Mutating a minibinder against a Pseudomonas antibiotic biosynthesis monooxygenase

The binder covers a surface near the C-terminus of its target, an antibiotic biosynthesis monooxygenase from Pseudomonas. There a strand offers its backbone edge for hydrogen bonding, beside a helical stretch that mixes nonpolar and charged side chains. All structures and binding effects described here are computed, not measured.

Target sequence: MSSPAINTVQIRAAQGRSDELGQRLTTLLATLGAAPGCLAYSARRDAGDPLHWTVRGQWRSAAEMQAHFRLPAAQGFIDLLASRLACALDFDH

Starting binder, 85 residues: SVVRVSVRLRELGDTPAERAAIDPARPGVPVALDLSLETADGRVRRRSSKRPIYLDPADPRYAVFREKVFAFLADAPRDGRPREI

Backbone model:
């Protein structure tokens, strides 16, 4: 029995867009939370930096965690950049 | 092994060289894409787009851009090499 795997995405909101980014993250993570093996997937705004969001996923296995990045819905992270809600994404392994 | 993948969009137009590279007939926001991969040994490999990318969801080339960046994110932990954009 292995411990759950964890992924983290650090997201920097564009100036003036942090509240809207948070709303979009809620929608994106609700969809990704249905992925096989997902135990939880949430976003939290940094109390010390309102432009900084930490997204954290908890997974039954590392294989399922890695595989969800191949789901079409995971393209939603790229949409955050393309819509200019976010200016930087850091995917931590 | 890859421990961090970073993606940044940088809006173009701040310098004369950037403005000269922008096609004013193209709709969409002109950006550069900056990618980096950090491996467990602390090495960082970087790639940046060579030509402006125009963010226009109605443009068929936006779908190609989205797929290329997504493939980079999906494959980077196994490959360790940034793809050209």
């Amino acid at each position: 029995m292995s411990s759950p795997a964890i992924n983290t995405v650090q997201i920097r909101a564009a100036q003036g867009r942090s509240d809207e980014l948070g709303q979009r993250l809620t929608t994106l993570l609700a969809t990704l939370g249905a992925a096989p093996g997902c135990l939880a997937y949430s976003a939290r705004r940094d109390a010390g930096d309102p432009l900084h969001w930490t997204v954290r996923g908890q997974w039954r296995s590392a294989a399922e965690m890695q595989a969800h990045f191949r789901l079409p819905a995971a393209q939603g992270f790229i949409d955050l950049l393309a819509s200019r809600l976010a200016c930087a994404l850091d995917f931590d392994h | 092994s890859v421990v961090r993948v970073s993606v940044r969009l940088r809006e173009l137009g701040d310098t004369p060289a950037e403005r000269a590279a922008i096609d004013p007939a193209r709709p969409g926001v002109p950006v550069a894409l900056d990618l980096s991969l950090e491996t467990a040994d602390g090495r960082v490999r970087r790639r940046s787009s060579k030509r402006p990318i125009y963010l226009d969801p109605a443009d068929p080339r936006y779908a190609v851009f989205r797929e290329k960046v997504f493939a980079f994110l999906a494959d980077a932990p196994r490959d360790g090499r940034p793809r050209e954009i």

The binder's first strand pairs with the target's strand from C87 to H93, while its second helix lies against target residues that include F69, R70, Q75, I78 and D79. Each mutant is made from, and compared with, the best design so far, called the parent.

1. V69->I/R78->N. Binder V69, in the second helix, rests against target I78, and binder R78, in a loop, lies near the equally positive target R70. Relative to the parent, the pair seems to leave predicted complex formation unaffected. The isoleucine keeps the same partner, and the asparagine only grazes target Q66 and R70. Any relief of charge repulsion brings no net benefit, and the parent stays.

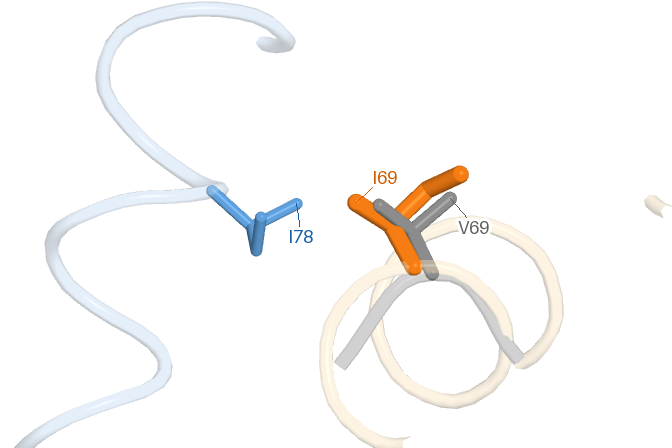
V69->I beside target I78, with the old side chain in gray, the new one in orange and the target in blue. Only one of the repeated predictions is pictured each time, with dashes for its possible hydrogen bonds; the text follows the consensus of the predictions, so the two can differ.

2. R78->K. This mutation alters only the loop arginine near target R70. With it present, the binder's grip is expected to stay about the same. Lysine leaves a positive charge beside the same target arginine, so the electrostatics probably change little. The parent stays.

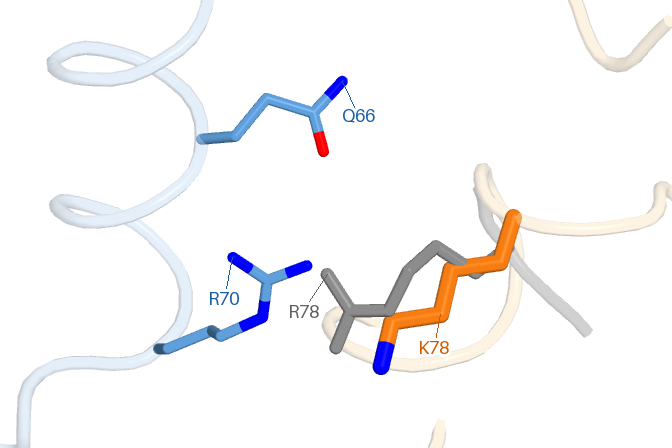
R78->K with target Q66 and R70.

3. V7->L/F70->Y. Binder V7, in the first strand, touches target L81 and pairs with the backbone of L89; binder F70, in the second helix, lies against target F69, R70, A74 and Q75. The double mutant is predicted to be affinity-neutral. Leucine preserves valine's contacts, while tyrosine adds hydrogen bonds to the target backbone at F69, R70 and L71. These may only repay the cost of removing water from the hydroxyl. Neither mutation is kept.

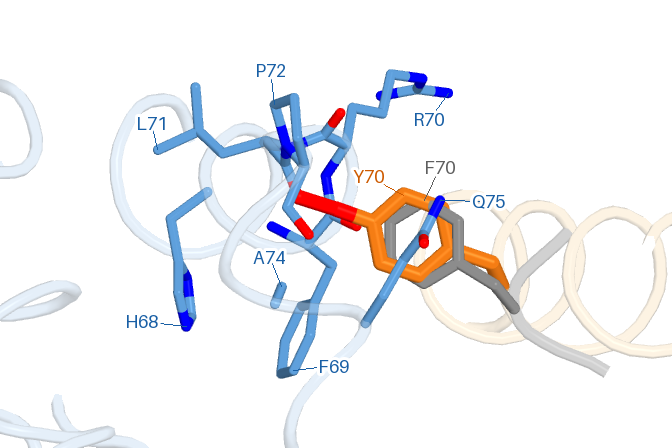
F70->Y among target F69, R70, L71, A74 and Q75.

4. R66->K/R78->I. Binder R66, in the second helix, hydrogen-bonds to target Q75 and forms a salt bridge with D79; binder R78 neighbors target R70. The modelled effect on the binder's hold: neither tighter nor looser. Lysine keeps the salt bridge but loses Q75, and isoleucine finds no lasting partner. The conserved charge pair may be enough here. The parent stays.

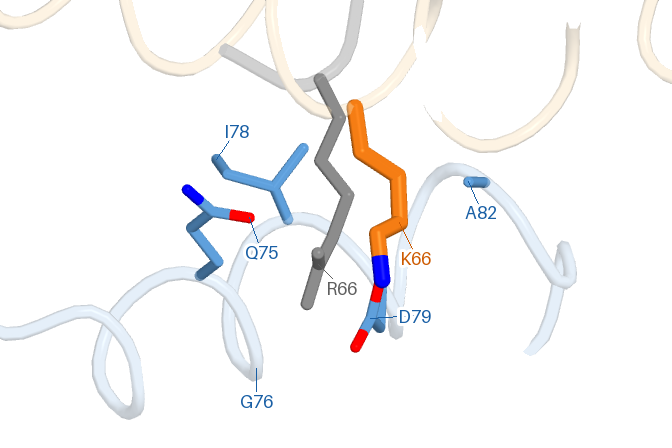
R66->K with target Q75, I78 and D79.

5. L73->D. Binder L73, in the second helix, nestles against target I78 and F91. Compared with the parent, the mutant appears in the model to form the complex about as readily. Aspartate makes no lasting target contact, but binder F65 now meets target A82 and binder R66 meets target I78, which may offset the loss. The leucine stays.

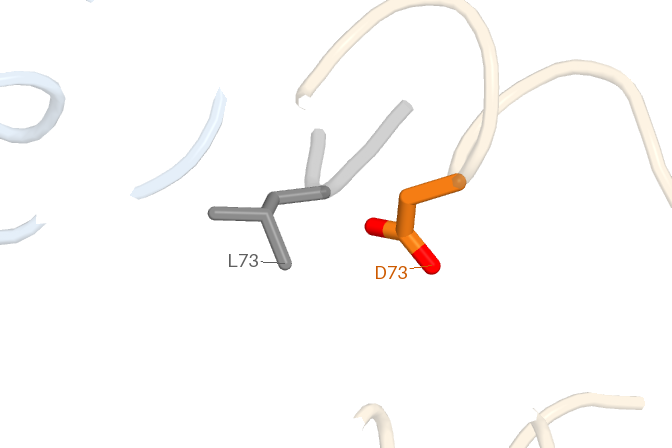
L73->D, with the old binder overlaid on the new pose and no target residue near enough to draw.

6. V5->I. Binder V5, in the first strand, pairs with the backbone of target F91. With isoleucine in its place, the binder's hold is predicted to remain much as it was. The hydrogen bond survives, plausibly because both side chains are beta-branched and suit a strand. The parent stays.

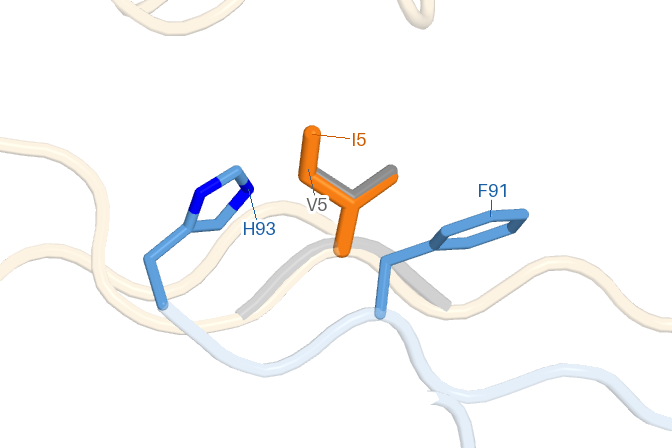
V5->I beside target F91 and H93.

7. F70->Q. The binder's phenylalanine ring sits against target F69, R70, A74 and Q75. For the modelled complex, this is an affinity-enhancing change, and the mutant becomes the parent. Glutamine hydrogen-bonds to target Q75 and the backbone of F69 and L71, while still touching F69. Tyrosine also reached this backbone, in mutant 3, without a net gain, so the advantage may lie in making such bonds with a slimmer, flexible side chain.

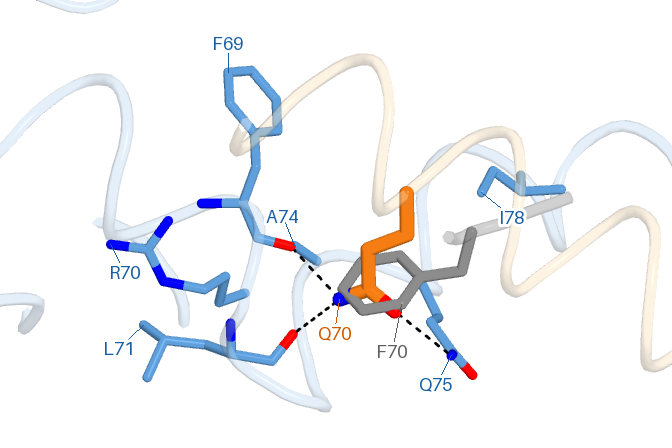
F70->Q among target F69, R70, L71 and Q75.

8. L73->A/A74->V. In the parent's second helix, L73 touches target F69 and F91, while binder A74 touches target F69 and R70 and bonds to R70 through its backbone. The predicted effect on the hold: looser. Both new residues merely brush the target, and binder Q70 loses its bond to target F69. The helix probably seats less well, though this mutant alone cannot say which mutation is responsible. The parent stays.

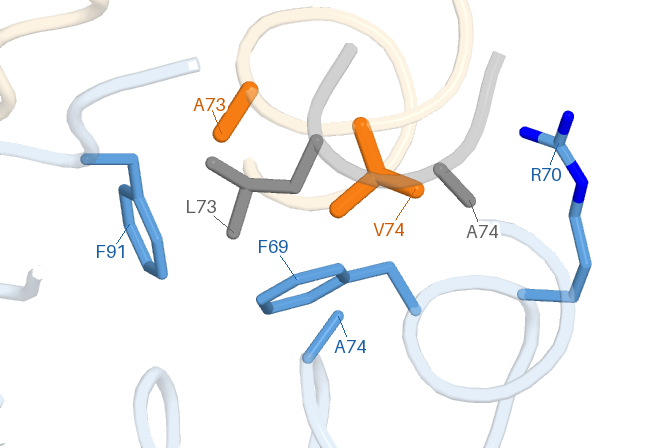
L73->A/A74->V with target F69, R70, A74 and F91, the old binder overlaid on the new pose.

9. R8->H/L33->F. Binder R8, in the first strand, touches target A88, bonds to the backbone of L89 and forms a salt bridge with D90; binder L33, in the second strand, grazes target L81. Relative to the parent, the pair is computed to disfavor complex formation. Histidine retains only A88, and phenylalanine has no stable partner. Losing arginine's reach and charge is a plausible cause, but the mutations are not separated. Both are dropped.

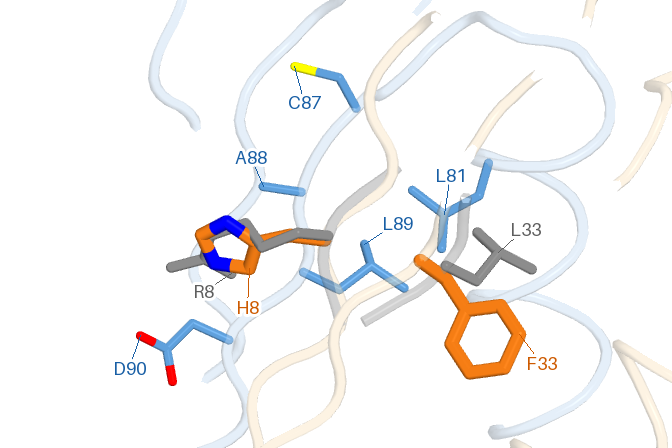
R8->H/L33->F with target L81, A88, L89 and D90.

10. E11->D/E67->K. Binder E11, in the first strand, forms a salt bridge with target R84, while binder E67, in the second helix, has no regular target partner. With both mutations present, the grip is expected to hold at about the parent's level. Aspartate keeps the bridge and lysine skims target Q75. Binder L9 loses its backbone bond to target C87, perhaps balanced by added helix contacts. The parent stays.

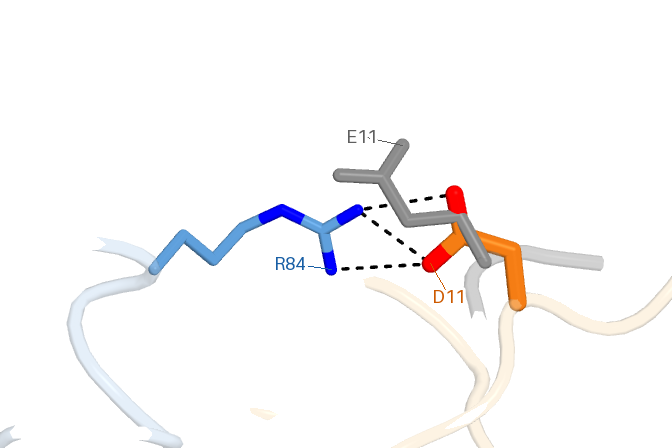
E11->D beside target R84.

11. A74->V. Binder A74, which touches target F69 and R70, now changes alone. The mutation is predicted to enhance affinity and is carried forward. Valine touches the same residues, perhaps filling the space more fully, and binder L73 regains target I78. This implicates L73->A in mutant 8, although the tolerance of L73->D in mutant 5 suggests that the leucine's value depends on its neighbors.

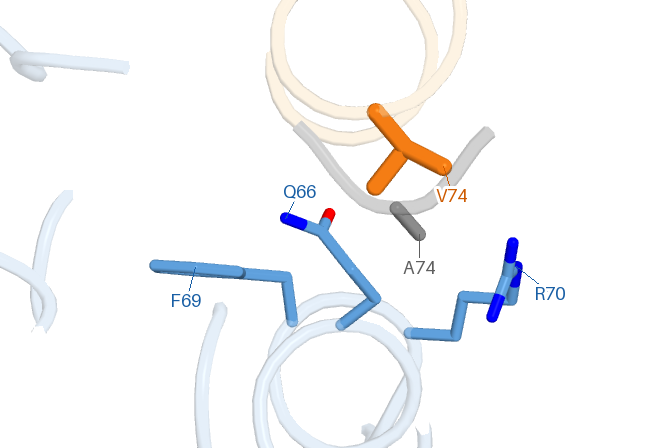
A74->V with target Q66, F69 and R70.

12. V29->E/L55->P. Binder V29, in the second strand, leans on target R84; binder L55, in the fourth, touches target A82 and R84. The computed effect on the hold: much looser. The glutamate's backbone bonds to R84, and proline retains only A82. Proline lacks a backbone amide hydrogen and may distort the strand, but the glutamate could also contribute. The parent stays.

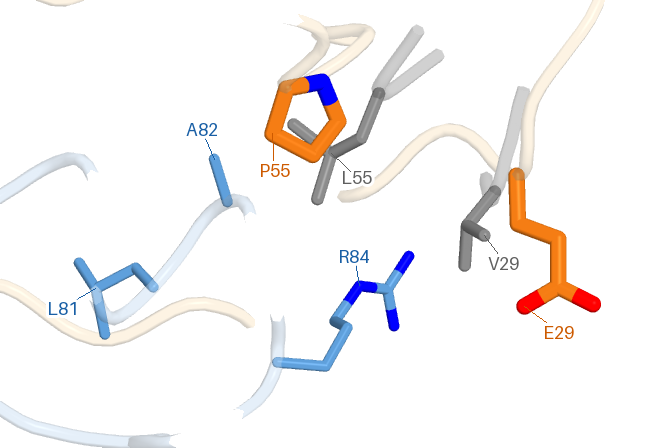
V29->E/L55->P with target L81, A82 and R84.

13. L55->E. The same binder leucine, against target A82 and R84, is replaced on its own. Predicted complex formation seems about the same as for the parent. Glutamate forms a salt bridge with target R84 while binder E11 loses its own, so one charge pair probably just replaces another. The mutation is not kept.

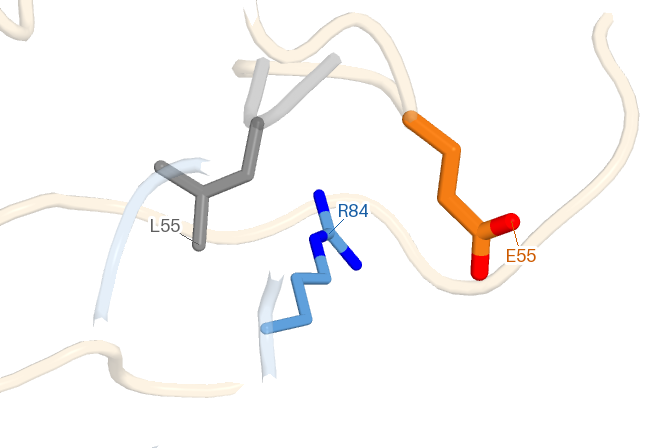
L55->E beside target R84, with the old binder overlaid on the new pose.

14. E11->V/V74->A. Binder E11 lies against target R84 in a salt bridge, and binder V74 touches target F69 and R70. Provided both mutations are present, the hold is predicted to tighten, and this mutant becomes the parent. The pose shifts, and the strand pairing slides by two residues: binder V5, V7, L9 and V11 now pair with target H93, F91, L89 and C87, respectively. The restored alanine touches target R70. Since this design differs from mutant 7 only by E11->V, that mutation accounts for the advance over mutant 7. Trading the salt bridge for a strand-favoring valine may let the new pairing form.

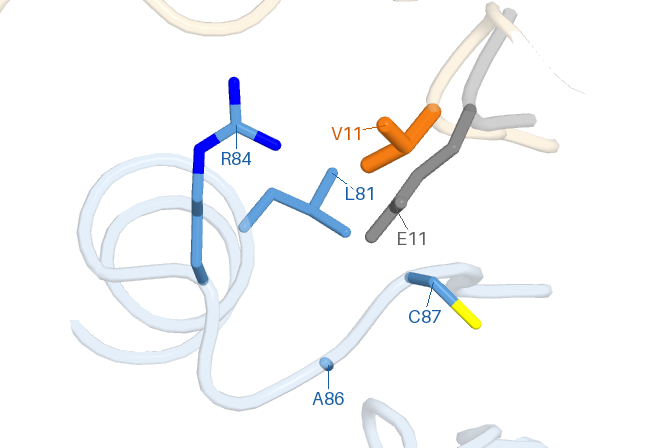
E11->V with target L81, R84, A86 and C87, the old binder overlaid on the new pose.

15. R66->K. In the shifted pose, binder R66 bonds to target Q75, touches I78 and forms a salt bridge with D79. The substitution is modelled as affinity-neutral. Lysine reproduces these contacts, suggesting that either long, positive side chain serves. The arginine stays.

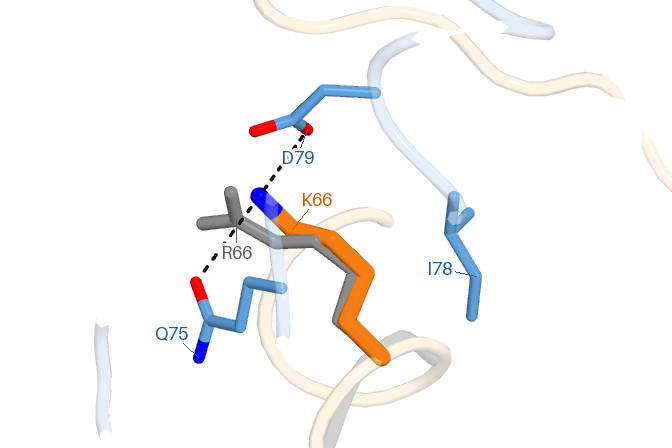
R66->K beside target Q75, I78 and D79.

16. L55->I. Binder L55 now rests on target L81 and A82. The expected effect on the hold: neither tighter nor looser. Isoleucine covers the same residues, probably because it matches leucine in size and nonpolar character. The parent stays.

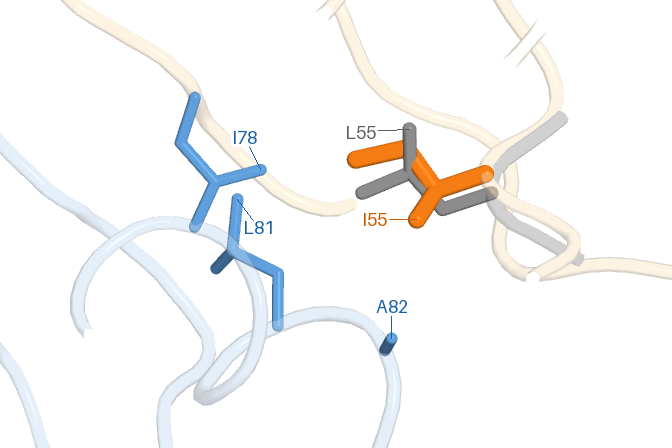
L55->I with target I78, L81 and A82.

17. L9->K. Binder L9, in the first strand, fits against target I78 and L81 and pairs with the backbone of L89. Relative to the parent, the mutation is predicted to strongly disfavor complex formation. The pose shifts and the strand returns to its earlier pairing, with lysine opposite target C87 and bonded to the backbone of L81 and A86. A charge probably cannot take leucine's place on the nonpolar patch, and the new bonds do not appear to compensate. The leucine stays.

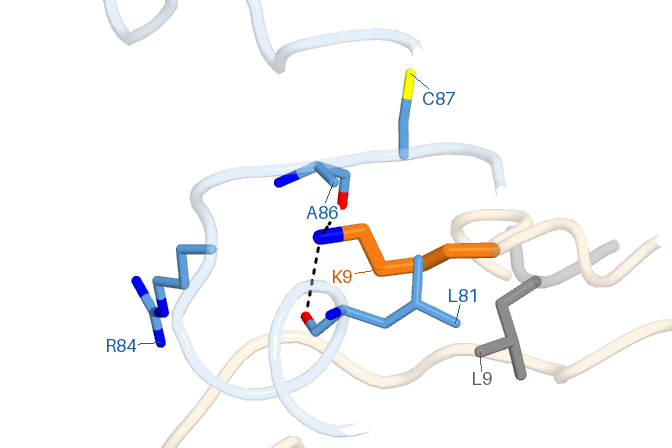
L9->K with target L81, R84, A86 and C87, the old binder overlaid on the new pose.

18. R4->N. Binder R4, early in the first strand, forms a salt bridge with target D92. With asparagine there, the grip is expected to stay about as firm. The amide hydrogen-bonds to target D92 and the backbone of H93, apparently a fair exchange for the charge pair. The parent stays.

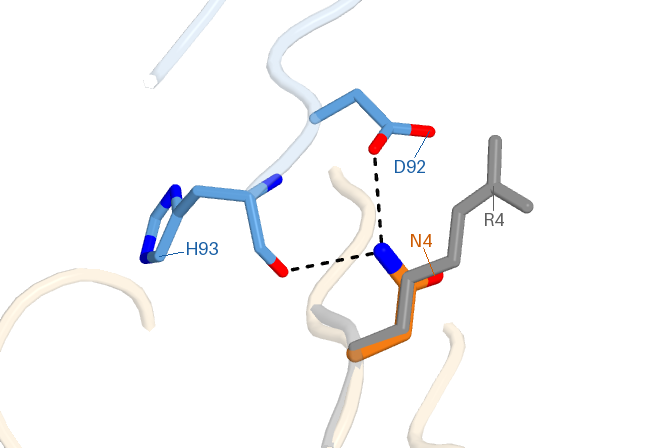
R4->N beside target D92 and H93.

19. L55->H/Y62->A. Binder L55 touches target L81 and A82; binder Y62, in the second helix, covers target I78 and A82 and hydrogen-bonds to D79. The pair is predicted to reduce affinity greatly. Histidine touches target I78 and A82, alanine makes no lasting contact, and binder R66 loses its salt bridge to target D79. Removing tyrosine's ring and hydroxyl is a likely cause, since position 55 tolerates glutamate and isoleucine, but histidine may share the blame. Neither mutation is kept.

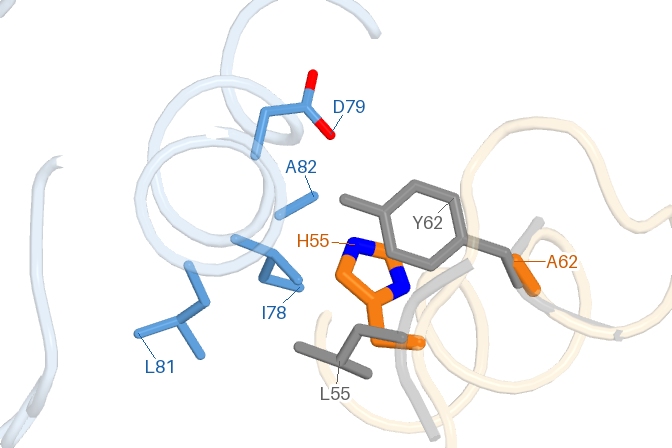
L55->H/Y62->A with target I78, D79, L81 and A82.

The best design overall is mutant 14, which is predicted to bind far better than the starting binder. It carries E11->V/F70->Q, the intervening A74->V having been reversed.

Final sequence: SVVRVSVRLRVLGDTPAERAAIDPARPGVPVALDLSLETADGRVRRRSSKRPIYLDPADPRYAVFREKVQAFLADAPRDGRPREI

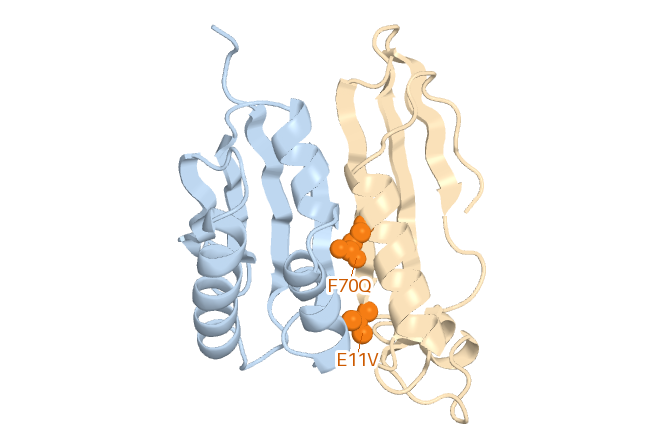
The whole final complex, with the target in pale blue, the binder in pale orange and the side chains that differ from the start as orange spheres.

The predictions favor a binder that pairs a strand along target C87 to H93, using nonpolar residues at binder positions 5, 7, 9 and 11. Valine is preferred to an acid at 11, and leucine at 9 covers target I78 and L81. On the strand's other face, binder R8 and R4 meet target D90 and D92, though asparagine also serves at 4.

Against the target's helical surface, they favor glutamine at binder position 70 to reach the backbone of target F69 and L71, and arginine or lysine at 66 for target D79. The best design also keeps binder Y62 over target I78 and A82, binder L73 against target F69 and F91, and a leucine at 55, where isoleucine does as well.

The clearest thing to avoid is lysine at binder position 9. Proline at 55 and the loss of binder Y62 or R8 are also suspect, though each appears only alongside another mutation, and alanine at 73 is disfavored next to valine at 74. Extra hydrogen bonds or salt bridges do not by themselves promise tighter predicted binding; the models favor polar contacts that leave the strand pairing and nonpolar packing intact.